# Substitutions in a nanobody against a DUF3768 protein

The surface this nanobody covers consists of an exposed strand and the helices and loops around it, with hydrophobic side chains lying among polar and charged ones. It belongs to a DUF3768 domain-containing protein from Alphaproteobacteria. All structures and outcomes here are computed predictions, and none comes from an experiment.

Target sequence: MDEDSVTKIRQLNDHARCNFADCQIVLTRAVQKLENLDCLFTQIQQFDVFTQANDPYGEHDFGSLRFAGETIFWKIDYYDLDRRNHSPDPSDPNVTARVLTIMLGEEY

Starting nanobody: EVQLVESGGGLVQPGGSLRLSCTTSTSGGSIRHLGWYRQAPGKQRELVASIEDAGHPTYADSMKGRFTISRDNARNTVFLEMNNLTTEDTAVYYCNALVSPTSELVTLYWGQGTQVTVSS

Predicted complex (target, then binder):
Amino acid sequence: MDEDSVTKIRQLNDHARCNFADCQIVLTRAVQKLENLDCLFTQIQQFDVFTQANDPYGEHDFGSLRFAGETIFWKIDYYDLDRRNHSPDPSDPNVTARVLTIMLGEEY
Amino acid sequence: EVQLVESGGGLVQPGGSLRLSCTTSTSGGSIRHLGWYRQAPGKQRELVASIEDAGHPTYADSMKGRFTISRDNARNTVFLEMNNLTTEDTAVYYCNALVSPTSELVTLYWGQGTQVTVSS
């Protein structure tokens, strides 16, 4: 994957996460039972702790944070438009369905 | 199928008031309204007010005292009463809700948004 494709993927992922837009947002049942979910969503939207260690390919597709005494993971997966297979090109939103999943760290 | 429909937006003068509503329909599953967000041009979508499952409301600091969130569970409707509006409140306002079908994952849905414009 060339550098232009990675940059486009990162921009699409940042857009999806920061705005909760142009993606399907899903929560595990354990996460949906937490109180103050809108506060959790704000923390995910404001997440900016990307390092070479936790984001080695620069896609901004995964992160970990602490909320309400829990470790929370969020991640973005790239599917084709039918959500049956991986996207044929994650840098092209016309062929990609993004799903942002919010889960407990222990569920990963 | 899930639909969230916002209404009540419009043009209002500074100092005015609006009442937004958001009604959710679903073909199956349970609905839990979470709150209201807004997005002004060139800005990120931001939380305005939220309401916990038990009914306790929370407001962004800049909205405290001016906005009131409430809900009518019998009608699957959540409301935002906005008072003493200023031009800084101009934005598209969105409601959101969690819908829990029979699967292990719970999906967050957004409405289409309703425009609020505060202008003299």

Residues are numbered sequentially along each chain, not by an antibody scheme. At the start, the binder's CDR3 runs alongside the target strand, with V106 and L108 forming backbone hydrogen bonds to target L27 and I25. Each mutant is made from, and compared with, the best design so far, called the parent sequence.

## L108F

What happens when CDR3 residue L108 becomes phenylalanine?

Predicted affinity decreases sharply, and leucine stays. Its side chain sits against target F20, I25 and F41. The mutant cannot be placed reliably on the target, so its contacts are unknown, though a rigid ring may fit this hydrophobic patch less well.

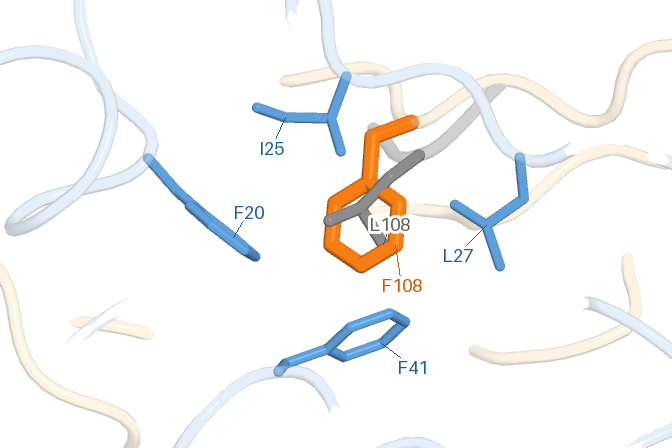
L108F is shown with the old side chain in gray, the new one in orange, and target F20, I25, L27 and F41 in blue. The close-ups each come from a single predicted structure, whose polar contacts are dashed; a bond that most other predictions lack is treated as absent in the text.

## H33K

How does lysine compare with histidine at position 33 in CDR1?

Predicted affinity is higher, and H33K joins the parent sequence. Histidine has no lasting contact, whereas lysine, longer and positively charged, forms a salt bridge with D38 on a target helix. That pairing probably explains the gain. Binder S50 also gains a hydrogen bond to D38, and the binder's R45 backbone one to target Q45, while binder L34 and L108 lose contact with target F41.

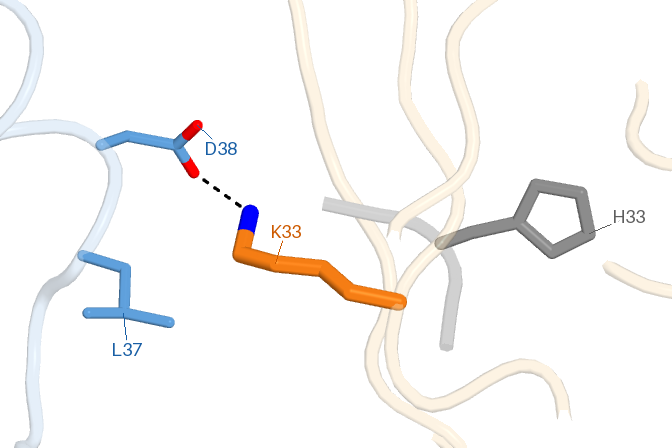
H33K is shown with target L37 and D38.

## S100D and V106M

What do S100D and V106M do together in CDR3?

They lower predicted affinity, and neither is kept. D100 makes a salt bridge with target R29 where serine has no stable partner. M106, like valine, bonds to the backbone of target L27 and rests against Q32. However, binder E104 loses its backbone hydrogen bond with R29. The new salt bridge may pull the loop out of alignment, but the two substitutions cannot be separated.

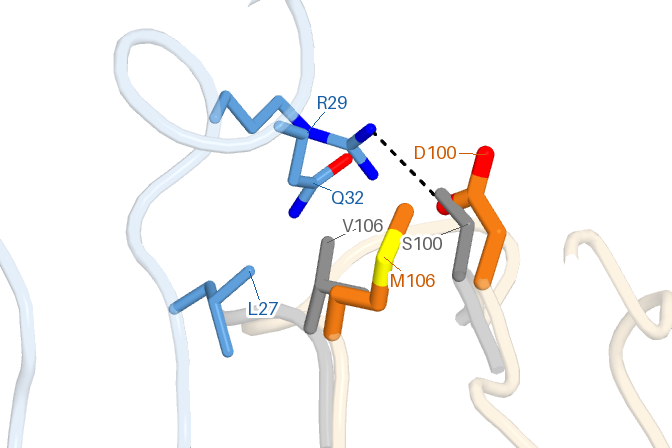
V106M and S100D appear with target L27, R29 and Q32.

## E104Y and L108Y

What if CDR3 takes tyrosine at both 104 and 108?

Predicted affinity is much lower, so the parent sequence stands. In it, E104 pairs with the backbone of target R29, and L108 lies against target F20 and I25. The mutant yields no dependable complex. Given the phenylalanine result, a ring with a polar hydroxyl at 108 is the likelier cause, although E104Y may contribute.

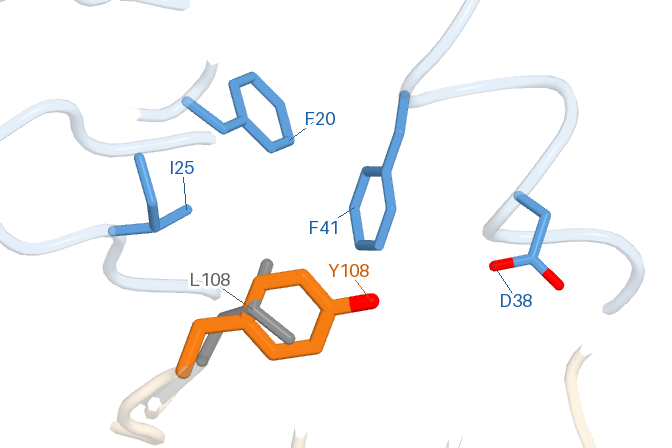
L108Y is drawn with target F20, I25, D38 and F41.

## L108F with K33 present

How does L108F fare now that the parent sequence carries K33?

Predicted affinity decreases, and leucine is retained. This time the complex can be modelled: F108 keeps leucine's contacts with target F20 and I25, including the backbone bond, and also reaches F41. Meanwhile, binder framework residue Y37 loses its hydrogen bond to target D38. The ring may gain its extra contact by disturbing the neighboring interface.

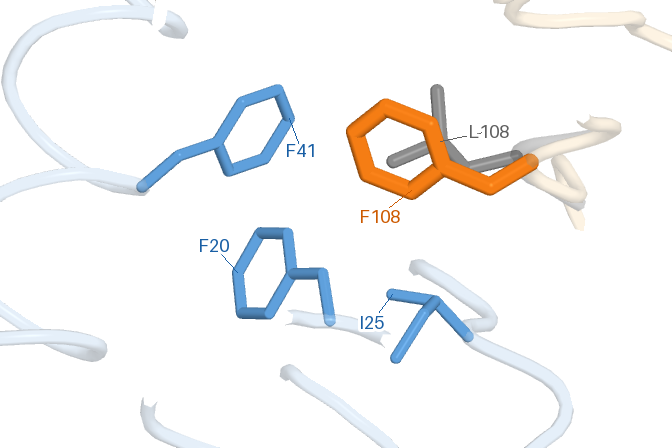
L108F appears with target F20, I25 and F41.

## T58N and V106W

What follows from T58N in CDR2 and V106W in CDR3?

Predicted affinity increases, and both are carried forward. N58 just grazes target D38, where threonine has no regular contact. W106 preserves valine's backbone bond with target L27 and its contact with Q32. Elsewhere, binder K33 settles against target L37, and binder E104 loses its backbone bond with target R29. Tryptophan's broad ring plausibly buries more surface, but neither substitution is tested alone.

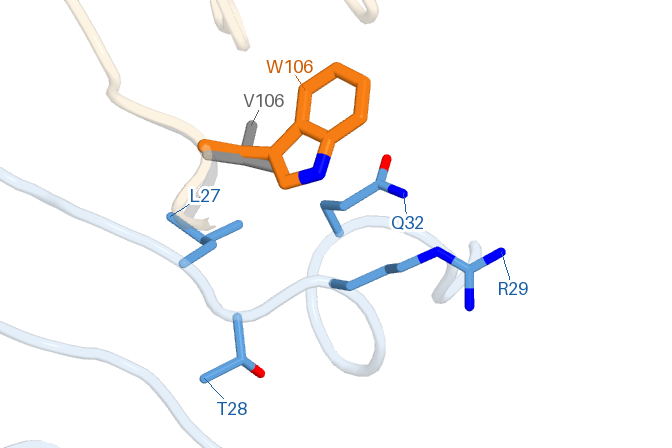
V106W is shown with target L27, T28, R29 and Q32.

## R32G and W106F

How does the binder respond to R32G in CDR1 combined with W106F?

Its predicted affinity is lower, and both are dropped. Binder R32 hydrogen-bonds to the side chain and backbone of target Q32, and glycine offers no replacement. F106 keeps the contacts with target L27 and Q32 and adds R29. Binder E104 regains its backbone bond, while binder T107 leaves target V26. The missing arginine, the smaller ring or both could be responsible.

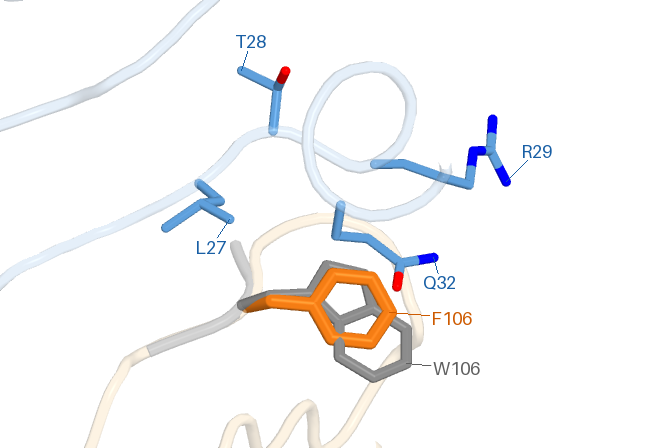
W106F is drawn with target L27, T28, R29 and Q32.

## S50D and L98F

What is the effect of S50D in CDR2 with L98F in CDR3?

The result is a large decrease in predicted affinity, and neither is retained. In the parent sequence, S50 hydrogen-bonds to target D38 and L98 leans on target L27. No trustworthy arrangement emerges for the mutant. Aspartate could repel D38 and phenylalanine could crowd L27, but both are inferences from chemistry.

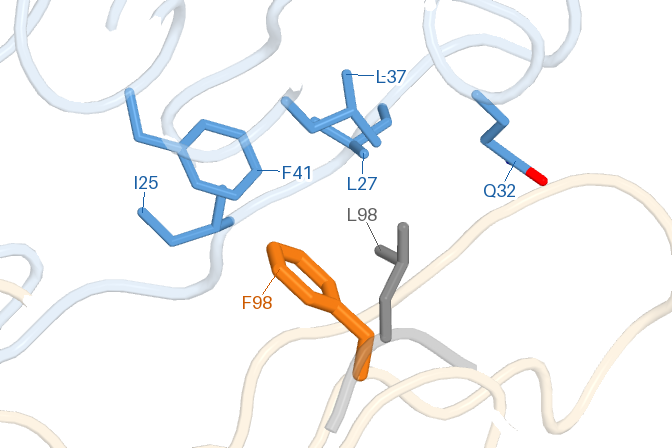
L98F appears with target I25, L27, Q32, L37 and F41.

## R32M and L108H

What about methionine at binder position 32 and histidine at 108?

Predicted affinity is far lower, leaving the parent sequence unchanged. The mutant's position on the target is too uncertain to show contacts. Methionine cannot reproduce arginine's hydrogen bonds with target Q32, and histidine puts a polar ring where leucine meets target F20, I25 and F41. Either change could be costly.

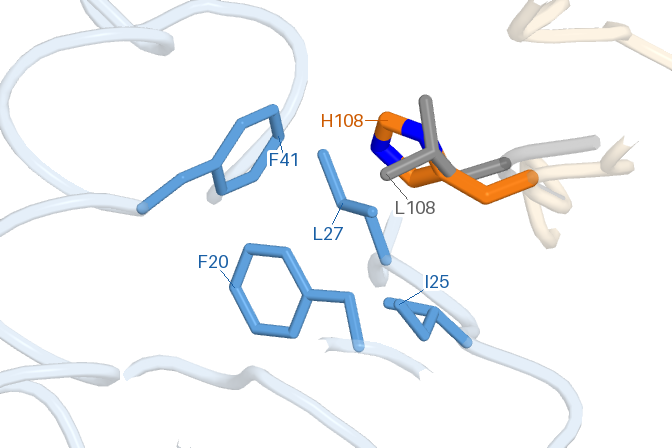
L108H is shown with target F20, I25, L27 and F41.

## A54G and W106N

Where does A54G in CDR2, paired with W106N, leave the design?

Predicted affinity decreases greatly, and the pair is discarded. Neither residue at 54 engages the target steadily. N106 retains the backbone bond with target L27 and still touches Q32. Binder K33 and L105 lose contact with target L37 and T28 respectively, while binder R32 gains packing against Q32. Small, polar asparagine probably buries less surface than tryptophan, though glycine may also loosen CDR2.

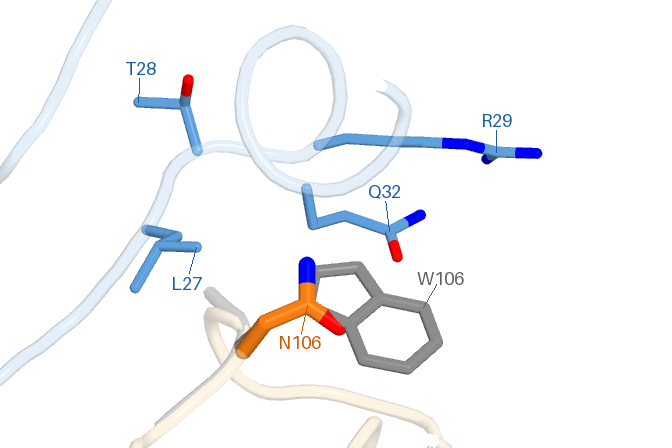
W106N is drawn with target L27, T28, R29 and Q32.

## L108S

What does serine alone do at binder position 108?

It makes predicted affinity much lower, so leucine remains. No reliable complex is obtained, but serine is presumably too short and polar to cover target F20, I25 and F41 as leucine does. Since phenylalanine also fares poorly, the patch seems to select for shape as well as hydrophobicity.

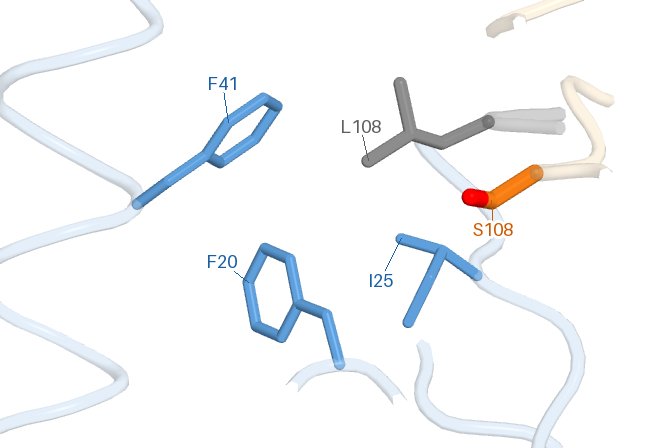
L108S appears with target F20, I25 and F41.

## P101S and T107V

How do P101S and T107V, both in CDR3, affect the design?

Predicted affinity is higher, and both enter the parent sequence. Position 101 has no persistent contact before or after. T107 touches target Q24 and V26, whereas V107 touches only Q24. Binder E104 recovers its backbone bond with target R29, and binder L105 leaves target T28. These contacts do not clearly explain the gain. Valine's preference for strands, or the removal of proline's constraint, may help CDR3 align with the target.

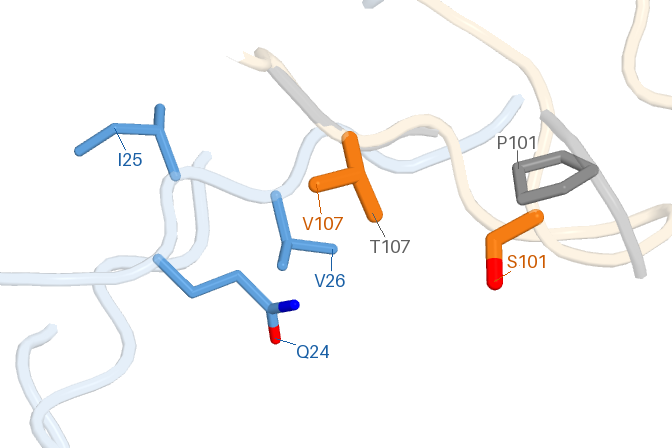
T107V and P101S are shown with target Q24, I25 and V26.

## S50D and N58D

What happens with aspartate at both 50 and 58 in CDR2?

Predicted affinity decreases, and neither is adopted. The hydrogen bond from S50 and the glancing contact from N58 give way to negative charges near target D38, itself negative. The binder's R45 backbone also loses its bond to target Q45. Repulsion is the likely reason, consistent with the earlier mutant containing S50D.

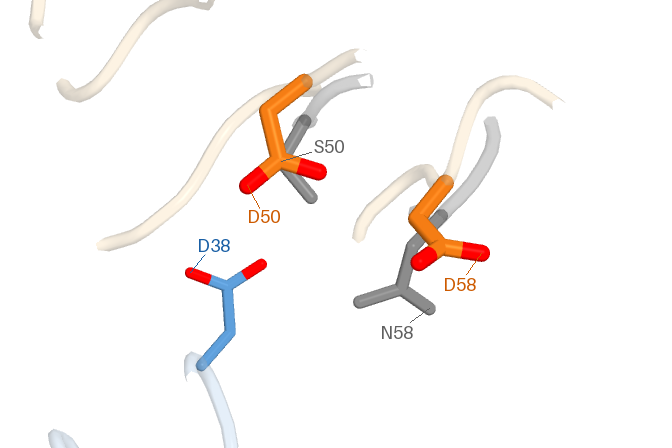
S50D and N58D are drawn with target D38.

## E104G and L105I

What comes of the adjacent CDR3 substitutions E104G and L105I?

Predicted affinity is essentially unchanged, and the parent sequence is kept. G104 only brushes target R29 instead of bonding to its backbone, and binder W106 loses contact with R29. Isoleucine covers target V26 as leucine does. This stretch appears tolerant, unless the two effects cancel.

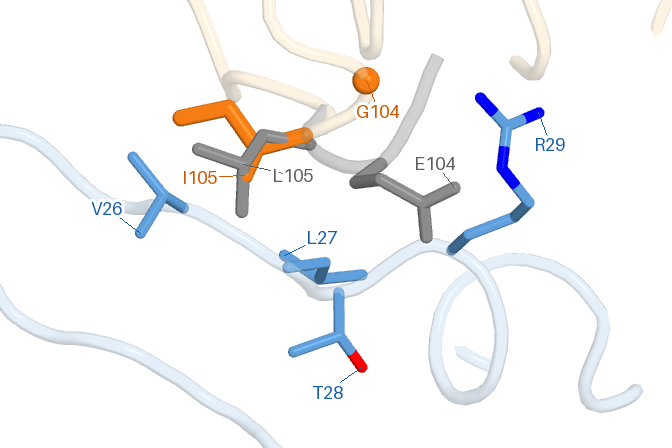
L105I and E104G appear with target V26, L27, T28 and R29.

## K33R and W106N

How does K33R in CDR1 perform alongside W106N?

Predicted affinity decreases steeply, and both are set aside. R33 keeps the salt bridge with target D38 but lacks lysine's contact with L37. N106 holds on to target L27 and Q32 but loses R29. Binder R32 loses its hydrogen bonds to target Q32 and L34, although binder L105 regains target T28. The recurrence of W106N makes it a suspect, without clearing K33R.

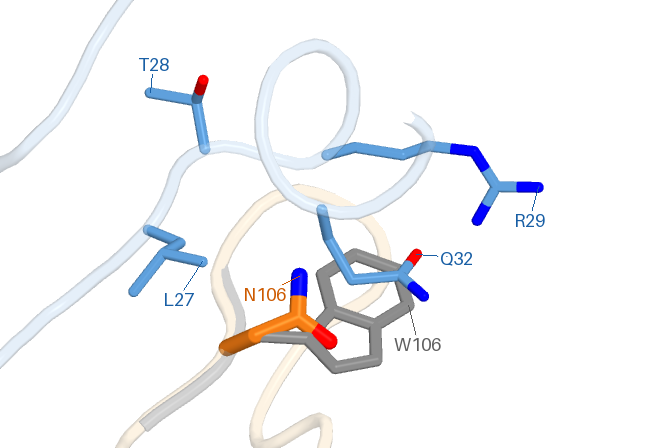
W106N is shown with target L27, T28, R29 and Q32.

## W106N and V107L

What if W106N is paired with its CDR3 neighbor V107L?

Predicted affinity is again far lower, and the parent sequence stands. L107 touches target Q24 as valine does, and the binder's L108 backbone gains a bond to Q24. N106 keeps its backbone bond and its contact with target Q32, but trades packing against R29 for L27. Binder R32 again loses its hydrogen bonds. Large losses with three different partners point to W106N as the probable cause.

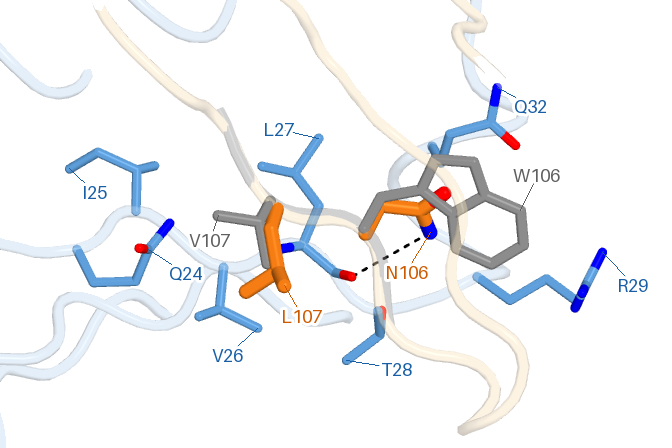
W106N and V107L are drawn with target Q24 through R29 and Q32.

## The resulting design

The best design carries H33K, T58N, P101S, V106W and T107V. Its predicted affinity is much higher than that of the starting nanobody, and its interface is modelled with confidence.

Final sequence: EVQLVESGGGLVQPGGSLRLSCTTSTSGGSIRKLGWYRQAPGKQRELVASIEDAGHPNYADSMKGRFTISRDNARNTVFLEMNNLTTEDTAVYYCNALVSSTSELWVLYWGQGTQVTVSS

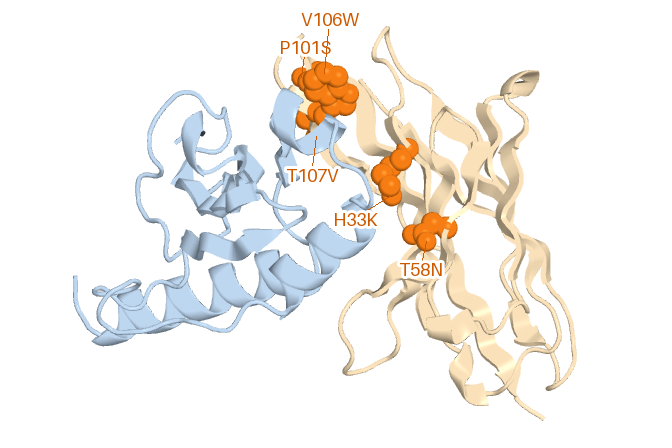
The whole final complex shows the target in pale blue, the binder in pale orange, and side chains that differ from the start as orange spheres.

## What does this target want from a binder?

The predictions favor a CDR3 that pairs with the target strand, with the backbones of binder 106 and 108 bonded to target L27 and I25. At 108 they prefer leucine against target F20 and I25, with binder L98 and W110 covering target L27 and F20 nearby. At 106 they favor broad tryptophan against target R29 and Q32, although it is never changed alone. Binder S101 and V107 are favored as a pair, while 104 and 105 look more permissive.

Around target D38, the predictions favor positive charge and hydrogen-bond donors: lysine at binder 33, supported by Y37 and S50. They also appear to favor arginine at binder 32, which bonds to target Q32 and L34.

They argue against aromatic or small polar residues at 108, asparagine at 106, and acidic side chains near target D38.